The target is a bacterial sulfur carrier protein. Its site spans several strands and the adjoining loops and helices, where aromatic and aliphatic side chains lie among charged ones. All structures and binding effects described here are computed predictions, not measurements.

Target sequence: MKLRINGEIREFENNLTNVSELLSALKINSRFVAVELNGKVIYKEDFDKTLIKEGDKVEVVSFVGGG

Starting nanobody (VHH) sequence: QVQLQESGGGLVQAGGSLRLSCAASGRTSSLYIVGWFRQAPGKEREFVAAILVAIGEPYDADSVKGRFAISRDNAKNTVYLQMNSLKPEDTAVYYCAAIDKSKRDEGPVKFHYWGQGTQVTVSS

Here is the predicted structure of the unmutated complex.
Amino acid sequence: MKLRINGEIREFENNLTNVSELLSALKINSRFVAVELNGKVIYKEDFDKTLIKEGDKVEVVSFVGGG
Amino acid sequence: QVQLQESGGGLVQAGGSLRLSCAASGRTSSLYIVGWFRQAPGKEREFVAAILVAIGEPYDADSVKGRFAISRDNAKNTVYLQMNSLKPEDTAVYYCAAIDKSKRDEGPVKFHYWGQGTQVTVSS
């Protein structure tokens, strides 16, 4: 699966279903994260419910270092 | 492009409350996250709380959860940190900081704008 993450194309070996799976694949374990999907801000409670698909544009910001 | 000005710091007794304000000026329309950090003497700067400007979603560090609350007033371009049940270990310089949505970052995101800091001193 290929996604545009923070302006760069990234390829993932596994198919990712939702935003939560994406964050796990990026090894973001911190709850201090903000996500935009195709220009829309996604509430944290919706990460598991927010589907992603090939070619999606995702902005991910982790604002606490090193988690 | 953006200036952040903290206010509301001071001396308070343990168990007391303070409300910090962070007023943003300049090109504020691109601010994504506004938050608070603190630094005590001899310690590393630590995250306290942040708010996602567009939707008002708050985040807080475990050390302050249940005692501090972050909020925003978009009409005034101001973010507040309500600090309750203050302890001597909350004594620090508190800094307002912001992430600019128009700047591209990867990995550990740095906050692009920082205020001058406001001293909070909690006496026992």

Numbering is sequential along each chain, not by an antibody scheme, and every change is in the binder. At the start, binder I33, F47, A50, Y59 and F111 surround target F63. CDR2 covers target V41, Y43 and K44, while binder D62 and K101 form salt bridges with target R31 and E36, respectively.

## Round 1: A54Q+D105G

A54Q+D105G is predicted to stabilize the complex and becomes the current lead. In CDR3, D105 only grazes target N6, whereas G105 forms backbone hydrogen bonds with target V60 and S62. Binder R104 gains a salt bridge with target E59 and packing against target V61, and binder I99 reaches target F63, although binder Y32 loses its packing against target E36. Position 54 in CDR2 stays peripheral. Glycine's flexibility may let CDR3 pair with the target strand, but neither change is tested alone.

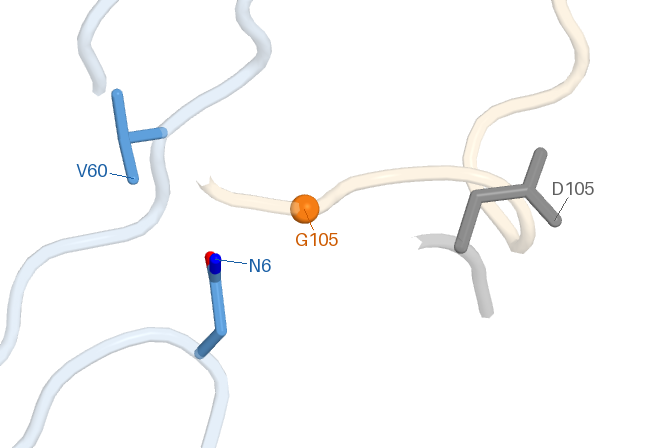
D105G near target N6 and V60, with the old binder overlaid on the new pose (old side chain gray, new orange, target residues blue). The close-ups each come from a single predicted structure, whose polar contacts are dashed; some don't hold up in repeat predictions, and the text doesn't count them.

## Round 2: Y32G+I99W

The predicted effect of Y32G+I99W is negative. In the current lead, Y32 in CDR1 rests on target A34 and V61, and I99 in CDR3 meets target F63. The variant cannot be placed reliably. Glycine probably uncovers a hydrophobic patch, and tryptophan may crowd its neighbors.

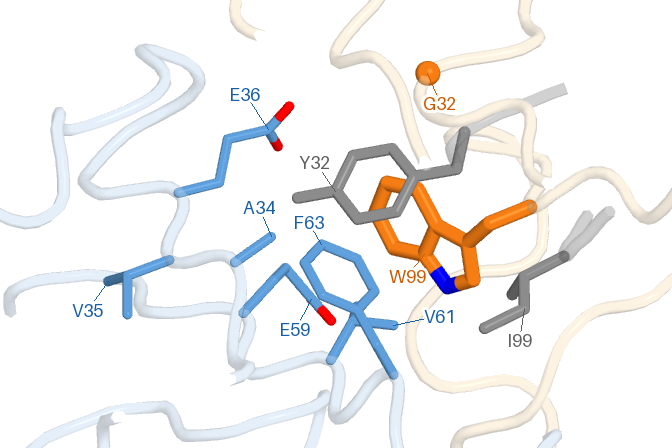
Y32G+I99W with target A34, E36, V61 and F63.

## Round 3: Y59Q+R104Y+K110H

Y59Q+R104Y+K110H is a far poorer predicted binder, with no dependable pose. Y59 in CDR2 packs against target F32, V33, K44 and F63 and hydrogen-bonds to the V33 backbone. In CDR3, R104 forms salt bridges with target E36 and E59, and K110 touches target G67. Losing both the ring at 59 and the charge at 104 could account for the large drop.

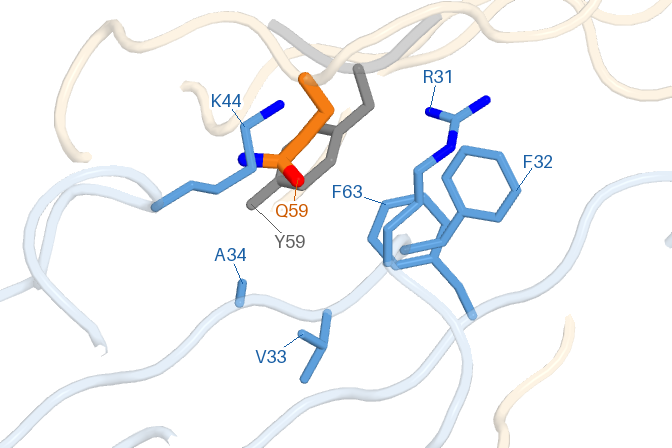
Y59Q overlaid on the earlier pose, near target F32, V33, K44 and F63.

## Round 4: I55V+Y59I

I55V+Y59I is predicted to destabilize the complex, and its binding geometry is uncertain. Valine shortens the CDR2 side chain that lies against target V41 and Y43. Isoleucine keeps position 59 hydrophobic but has neither tyrosine's flat ring nor its hydroxyl, so hydrophobicity alone may not suffice there.

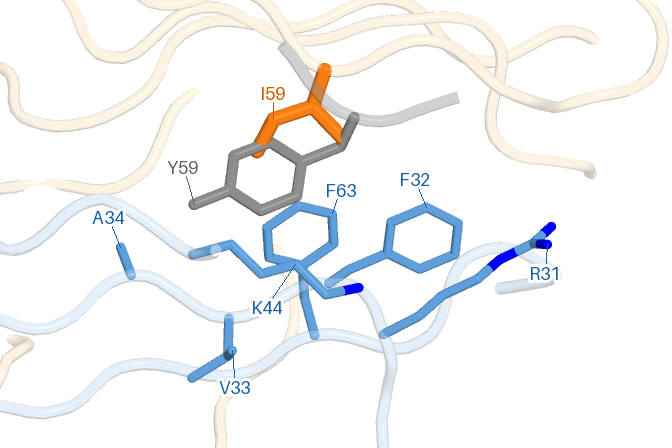
Y59I with target F32, V33, K44 and F63.

## Round 5: Y59N+G105N

For Y59N+G105N, the predicted effect is strongly negative. No reliable pose emerges, so any explanation rests on the current lead. A small polar asparagine at 59 is unlikely to replace tyrosine's packing against target F32 and F63. At 105, a side chain may disturb the backbone pairing with target V60 and S62.

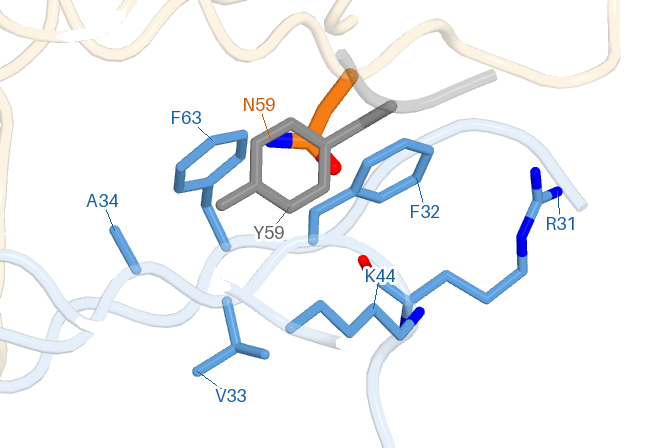
Y59N beside target F32, V33, K44 and F63.

## Round 6: I55V+F111L

I55V+F111L is predicted to destabilize the complex greatly. In the current lead, I55 covers target V41 and Y43, and F111 in CDR3 lies against target F63. Both replacements are hydrophobic but smaller, which suggests loosened packing, although the variant's own contacts are unresolved.

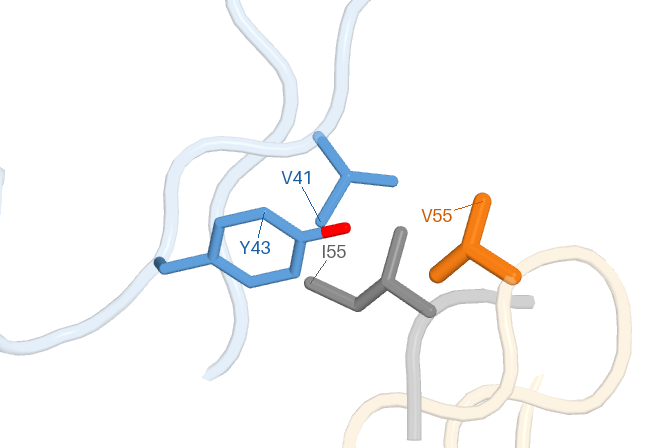
I55V with target V41 and Y43.

## Round 7: I55W+E57D

I55W+E57D is a poorer predicted binder and lacks a trustworthy pose. Tryptophan may be too bulky for the place I55 occupies on target V41 and Y43. Aspartate keeps the charge of E57 but shortens its reach toward target Y43 and K44. The effects of these CDR2 changes cannot be separated here.

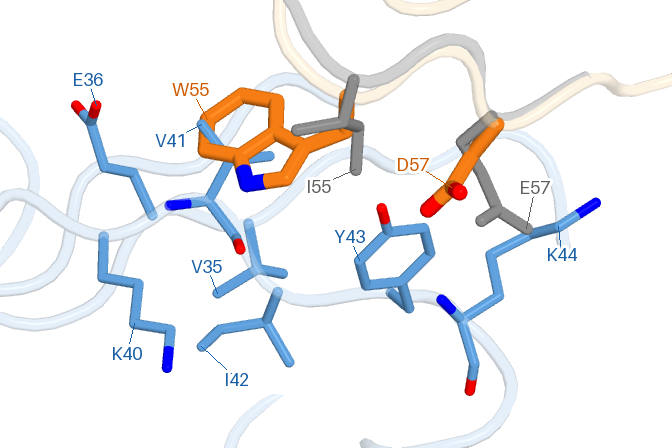
I55W+E57D overlaid on the earlier pose, near target V41, Y43 and K44.

## Round 8: Y32A+E57L+F111Y

Y32A+E57L+F111Y has a negative predicted effect, and its placement is uncertain. Alanine removes the ring that covers target A34 and V61, leucine removes a negative charge beside target K44, and tyrosine adds a hydroxyl to a ring that contacts target F63. Any of these could contribute.

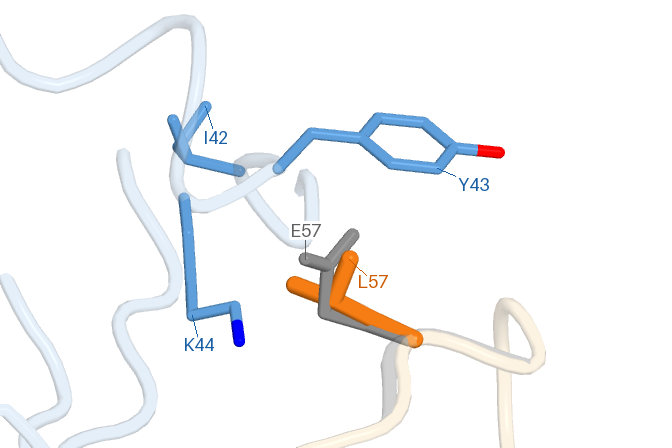
E57L overlaid on the earlier pose, near target I42, Y43 and K44.

## Round 9: Q54R+P108T+F111Y

Q54R+P108T+F111Y is predicted to destabilize the complex. In the current lead, Q54 only brushes target E36 and V41, while P108 and F111 in CDR3 contact target V64 and F63, respectively. Replacing proline may loosen the loop, and the added hydroxyl may again be unwelcome, but without a reliable pose the cause stays open.

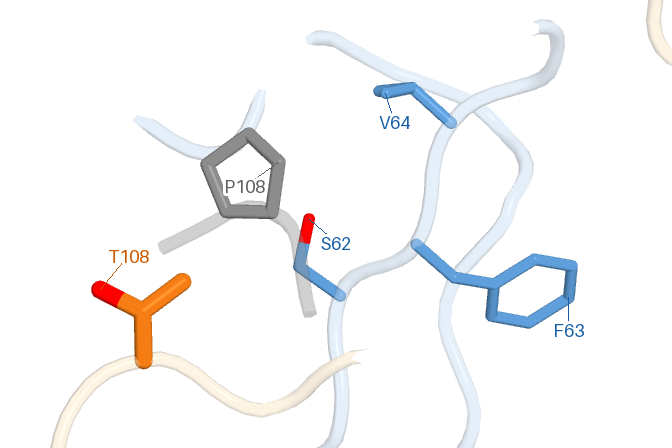
P108T overlaid on the earlier pose, near target S62, F63 and V64.

## Round 10: R104Y+V109I

R104Y+V109I is a poorer predicted binder, with no well-defined arrangement on the target. Tyrosine cannot reproduce the salt bridges from R104 to target E36 and E59. V109 touches target V61 and shares a backbone hydrogen bond with target S62, an arrangement that the larger isoleucine might strain.

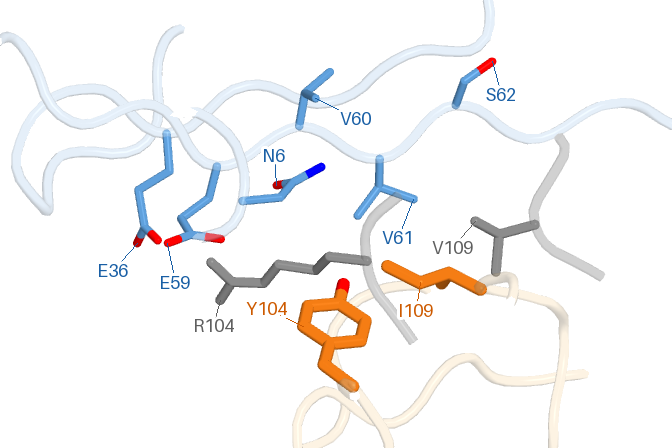
R104Y+V109I overlaid on the earlier pose, near target E36, E59, V61 and S62.

## Round 11: Y59L+E106D+P108Q

The predicted effect of Y59L+E106D+P108Q is negative, and the new contacts are uncertain. Leucine is another nonaromatic replacement at 59. E106 in CDR3 forms a salt bridge with target R10 and touches target L26, both of which a shorter aspartate may struggle to reach. Glutamine replaces the proline lying against target V64.

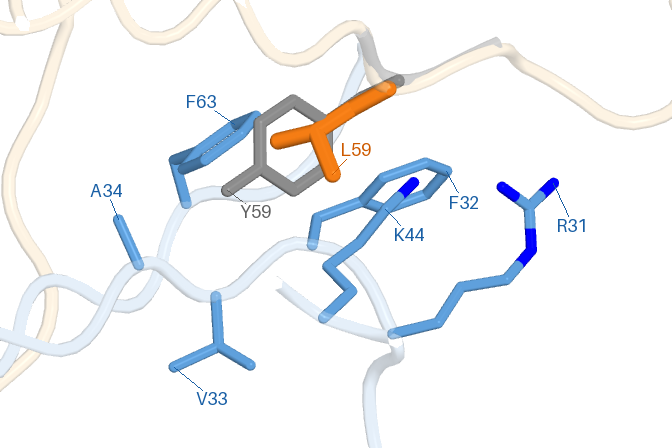
Y59L overlaid on the earlier pose, near target F32, V33, K44 and F63.

## Round 12: S29D+E57D+Y59W

S29D+E57D+Y59W is a far better predicted binder and becomes the current lead. W59 keeps the packing against target F32, K44 and F63, meets target A34 in place of V33, and hydrogen-bonds to the backbone of target R31 instead of V33. D57 retains its packing and adds a salt bridge with target K44 and a hydrogen bond to that residue's backbone. The backbone of binder I55 also gains a hydrogen bond to target Y43.

Position 29 in CDR1 makes no lasting contact before or after, so the CDR2 pair is the likelier source of the gain. The larger ring and shorter acid may fit well together. E57D also appears in round 7, which shows how a change's partners can obscure its value.

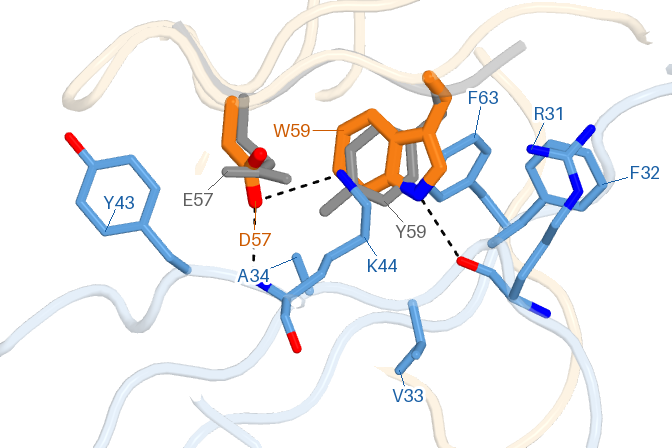
E57D+Y59W with target R31, F32, Y43, K44 and F63.

## Round 13: W59Y+G105D+G107I

W59Y+G105D+G107I is predicted to destabilize the complex severely. Y59 resumes its earlier contacts. D105 loses the backbone hydrogen bonds to target V60 and S62, binder E106 loses target R10 and L26, and I107 makes only glancing contacts. Replacing the glycines appears to pull this part of CDR3 away, and losing tryptophan may add to the cost.

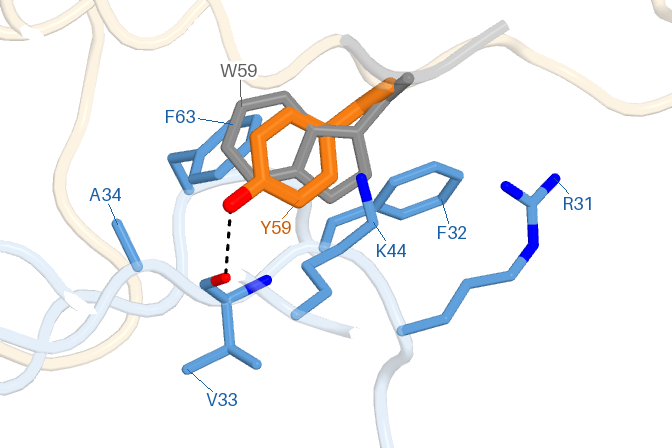
W59Y with target R31, F32, V33, K44 and F63.

## Round 14: V109F+F111L

V109F+F111L is a much poorer predicted binder and cannot be positioned with confidence. Phenylalanine may be too large where V109 meets target V61 and pairs with the S62 backbone. Leucine at 111 removes an aromatic partner of target F63, as in round 6, where the drop is also large.

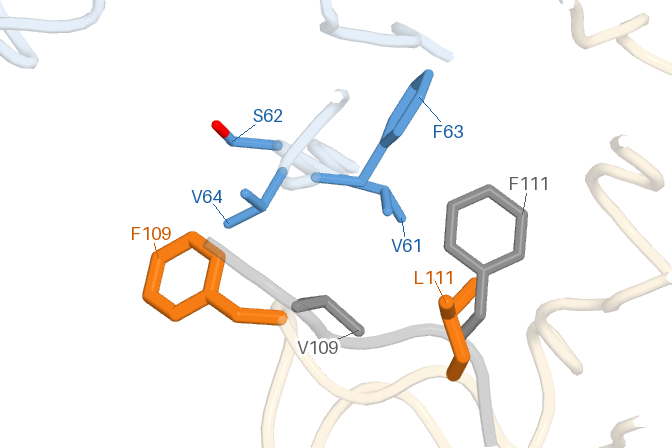
V109F+F111L overlaid on the earlier pose, near target V61, S62, F63 and V64.

## Round 15: P58D+K110P

The predicted effect of P58D+K110P is positive, and both changes enter the current lead. Position 58 in CDR2 keeps its backbone hydrogen bond to target K44, and position 110 has no persistent contact in either design. Binder D57 loses its salt bridge with target K44, binder I55 loses its hydrogen bond to target Y43, and framework K65 approaches the like-charged target R31. These contacts do not explain the gain.

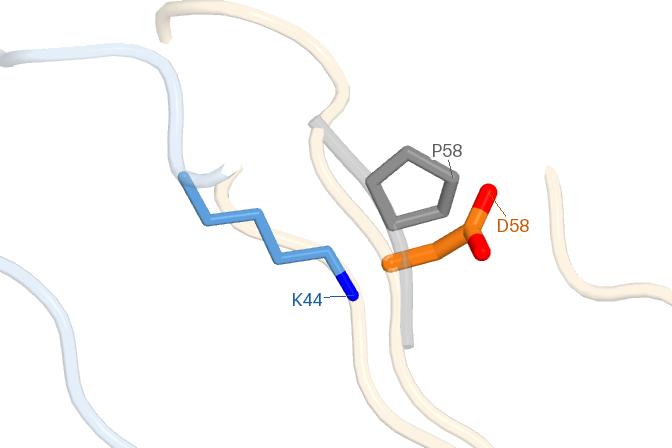
P58D beside target K44.

## Round 16: D57E+W59Y+P108T

D57E+W59Y+P108T has a strongly negative predicted effect. E57 keeps the contacts of D57, while Y59 hydrogen-bonds to the backbone of target V33 instead of R31. Position 108 shifts from target G65 to F63 and V64. Binder R104 loses its salt bridge with target E59, and binder G105 its bond to target V60. New framework contacts, including a salt bridge from D60 to target R31, apparently do not compensate.

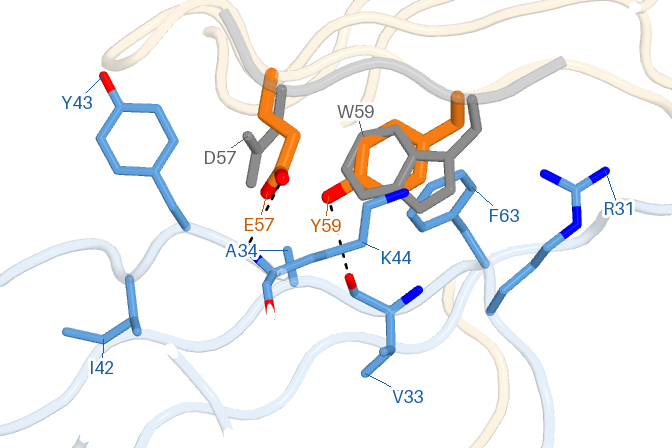
D57E+W59Y with target R31, V33, Y43, K44 and F63.

## Round 17: E106Q+G107I

E106Q+G107I is predicted to destabilize the complex. Neutral Q106 loses the salt bridge with target R10 and the packing against target L26 and I28, while I107 merely skims the surface. The links from binder R104 to target E59 and from binder G105 to target V60 weaken as in round 16. Lost charge, added bulk or both may unsettle CDR3.

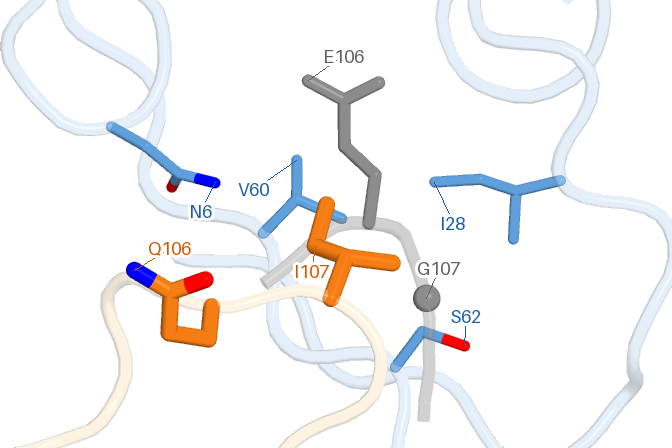
E106Q+G107I near target N6, I28, V60 and S62, with the old binder overlaid on the new pose.

## Round 18: D57E+W59Y

D57E+W59Y is a far poorer predicted binder, so the large drop of round 16 can occur without P108T. Both positions keep their packing partners, and the hydrogen bond from 59 moves from target R31 to V33. The pair clearly matters, but so small a shift in contacts does not explain the size of the effect.

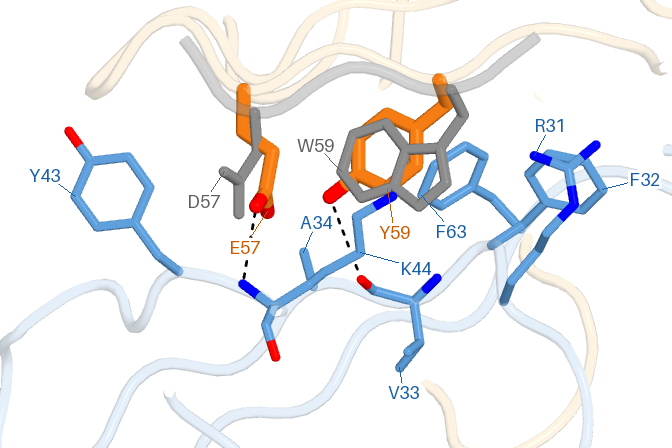
D57E+W59Y beside target R31, F32, V33, Y43 and K44.

## Round 19: Y32Q+L52I

For Y32Q+L52I, the predicted effect is negative. Y32 covers target A34 and V61 and hydrogen-bonds to target E36, whereas Q32 loses that bond and hardly reaches the patch. In CDR2, I52 keeps target A34 but loses V41, and binder D62 loses its salt bridge with target R31. Poorer coverage of the strands is a plausible cause.

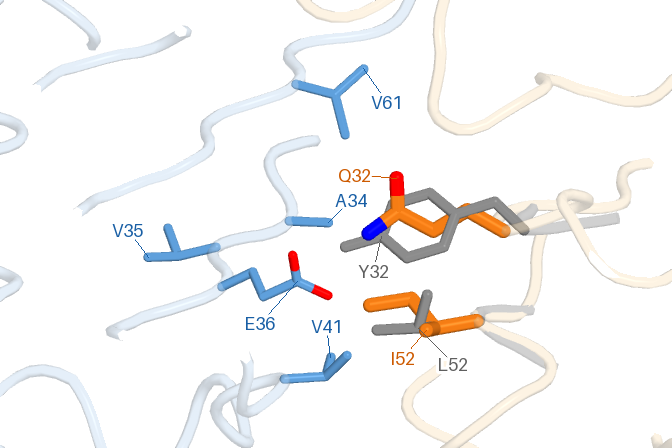
Y32Q+L52I with target A34, E36, V41 and V61.

## The final design

The best design is the lead from round 15, a far better predicted binder than the start, with a confidently modelled interface. It carries S29D+A54Q+E57D+P58D+Y59W+D105G+K110P.

Final sequence: QVQLQESGGGLVQAGGSLRLSCAASGRTDSLYIVGWFRQAPGKEREFVAAILVQIGDDWDADSVKGRFAISRDNAKNTVYLQMNSLKPEDTAVYYCAAIDKSKRGEGPVPFHYWGQGTQVTVSS

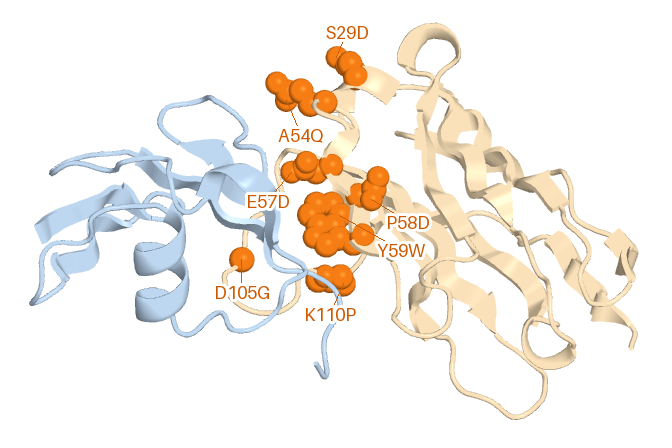
The final complex, with the target pale blue, the binder pale orange and side chains that differ from the start as orange spheres.

## What the target wants

The predictions favor aromatic packing around target F32 and F63, with tryptophan at binder position 59 and phenylalanine at 111, supported by binder I33, F47 and I99. The best-supported choice is W59 together with D57 beside target K44. Binder Y32, L52 and I55 cover the patch formed by target A34, V41, Y43 and V61, and framework D60 and D62 engage target R31.

In CDR3, the predictions favor glycine at 105 and valine at 109 for backbone pairing with the target's V60 to S62 strand. They also favor complementary charges, with arginine at 104 facing target E36 and E59, and glutamate at 106 facing target R10.

Because changes always come in groups, advice on single positions is an inference. With that limit, the predictions disfavor nonaromatic residues at binder positions 32, 59 and 111, a hydroxyl at 111, resizing I55, added bulk at 105, 107 or 109, replacing P108, and removing the charge at 104 or 106.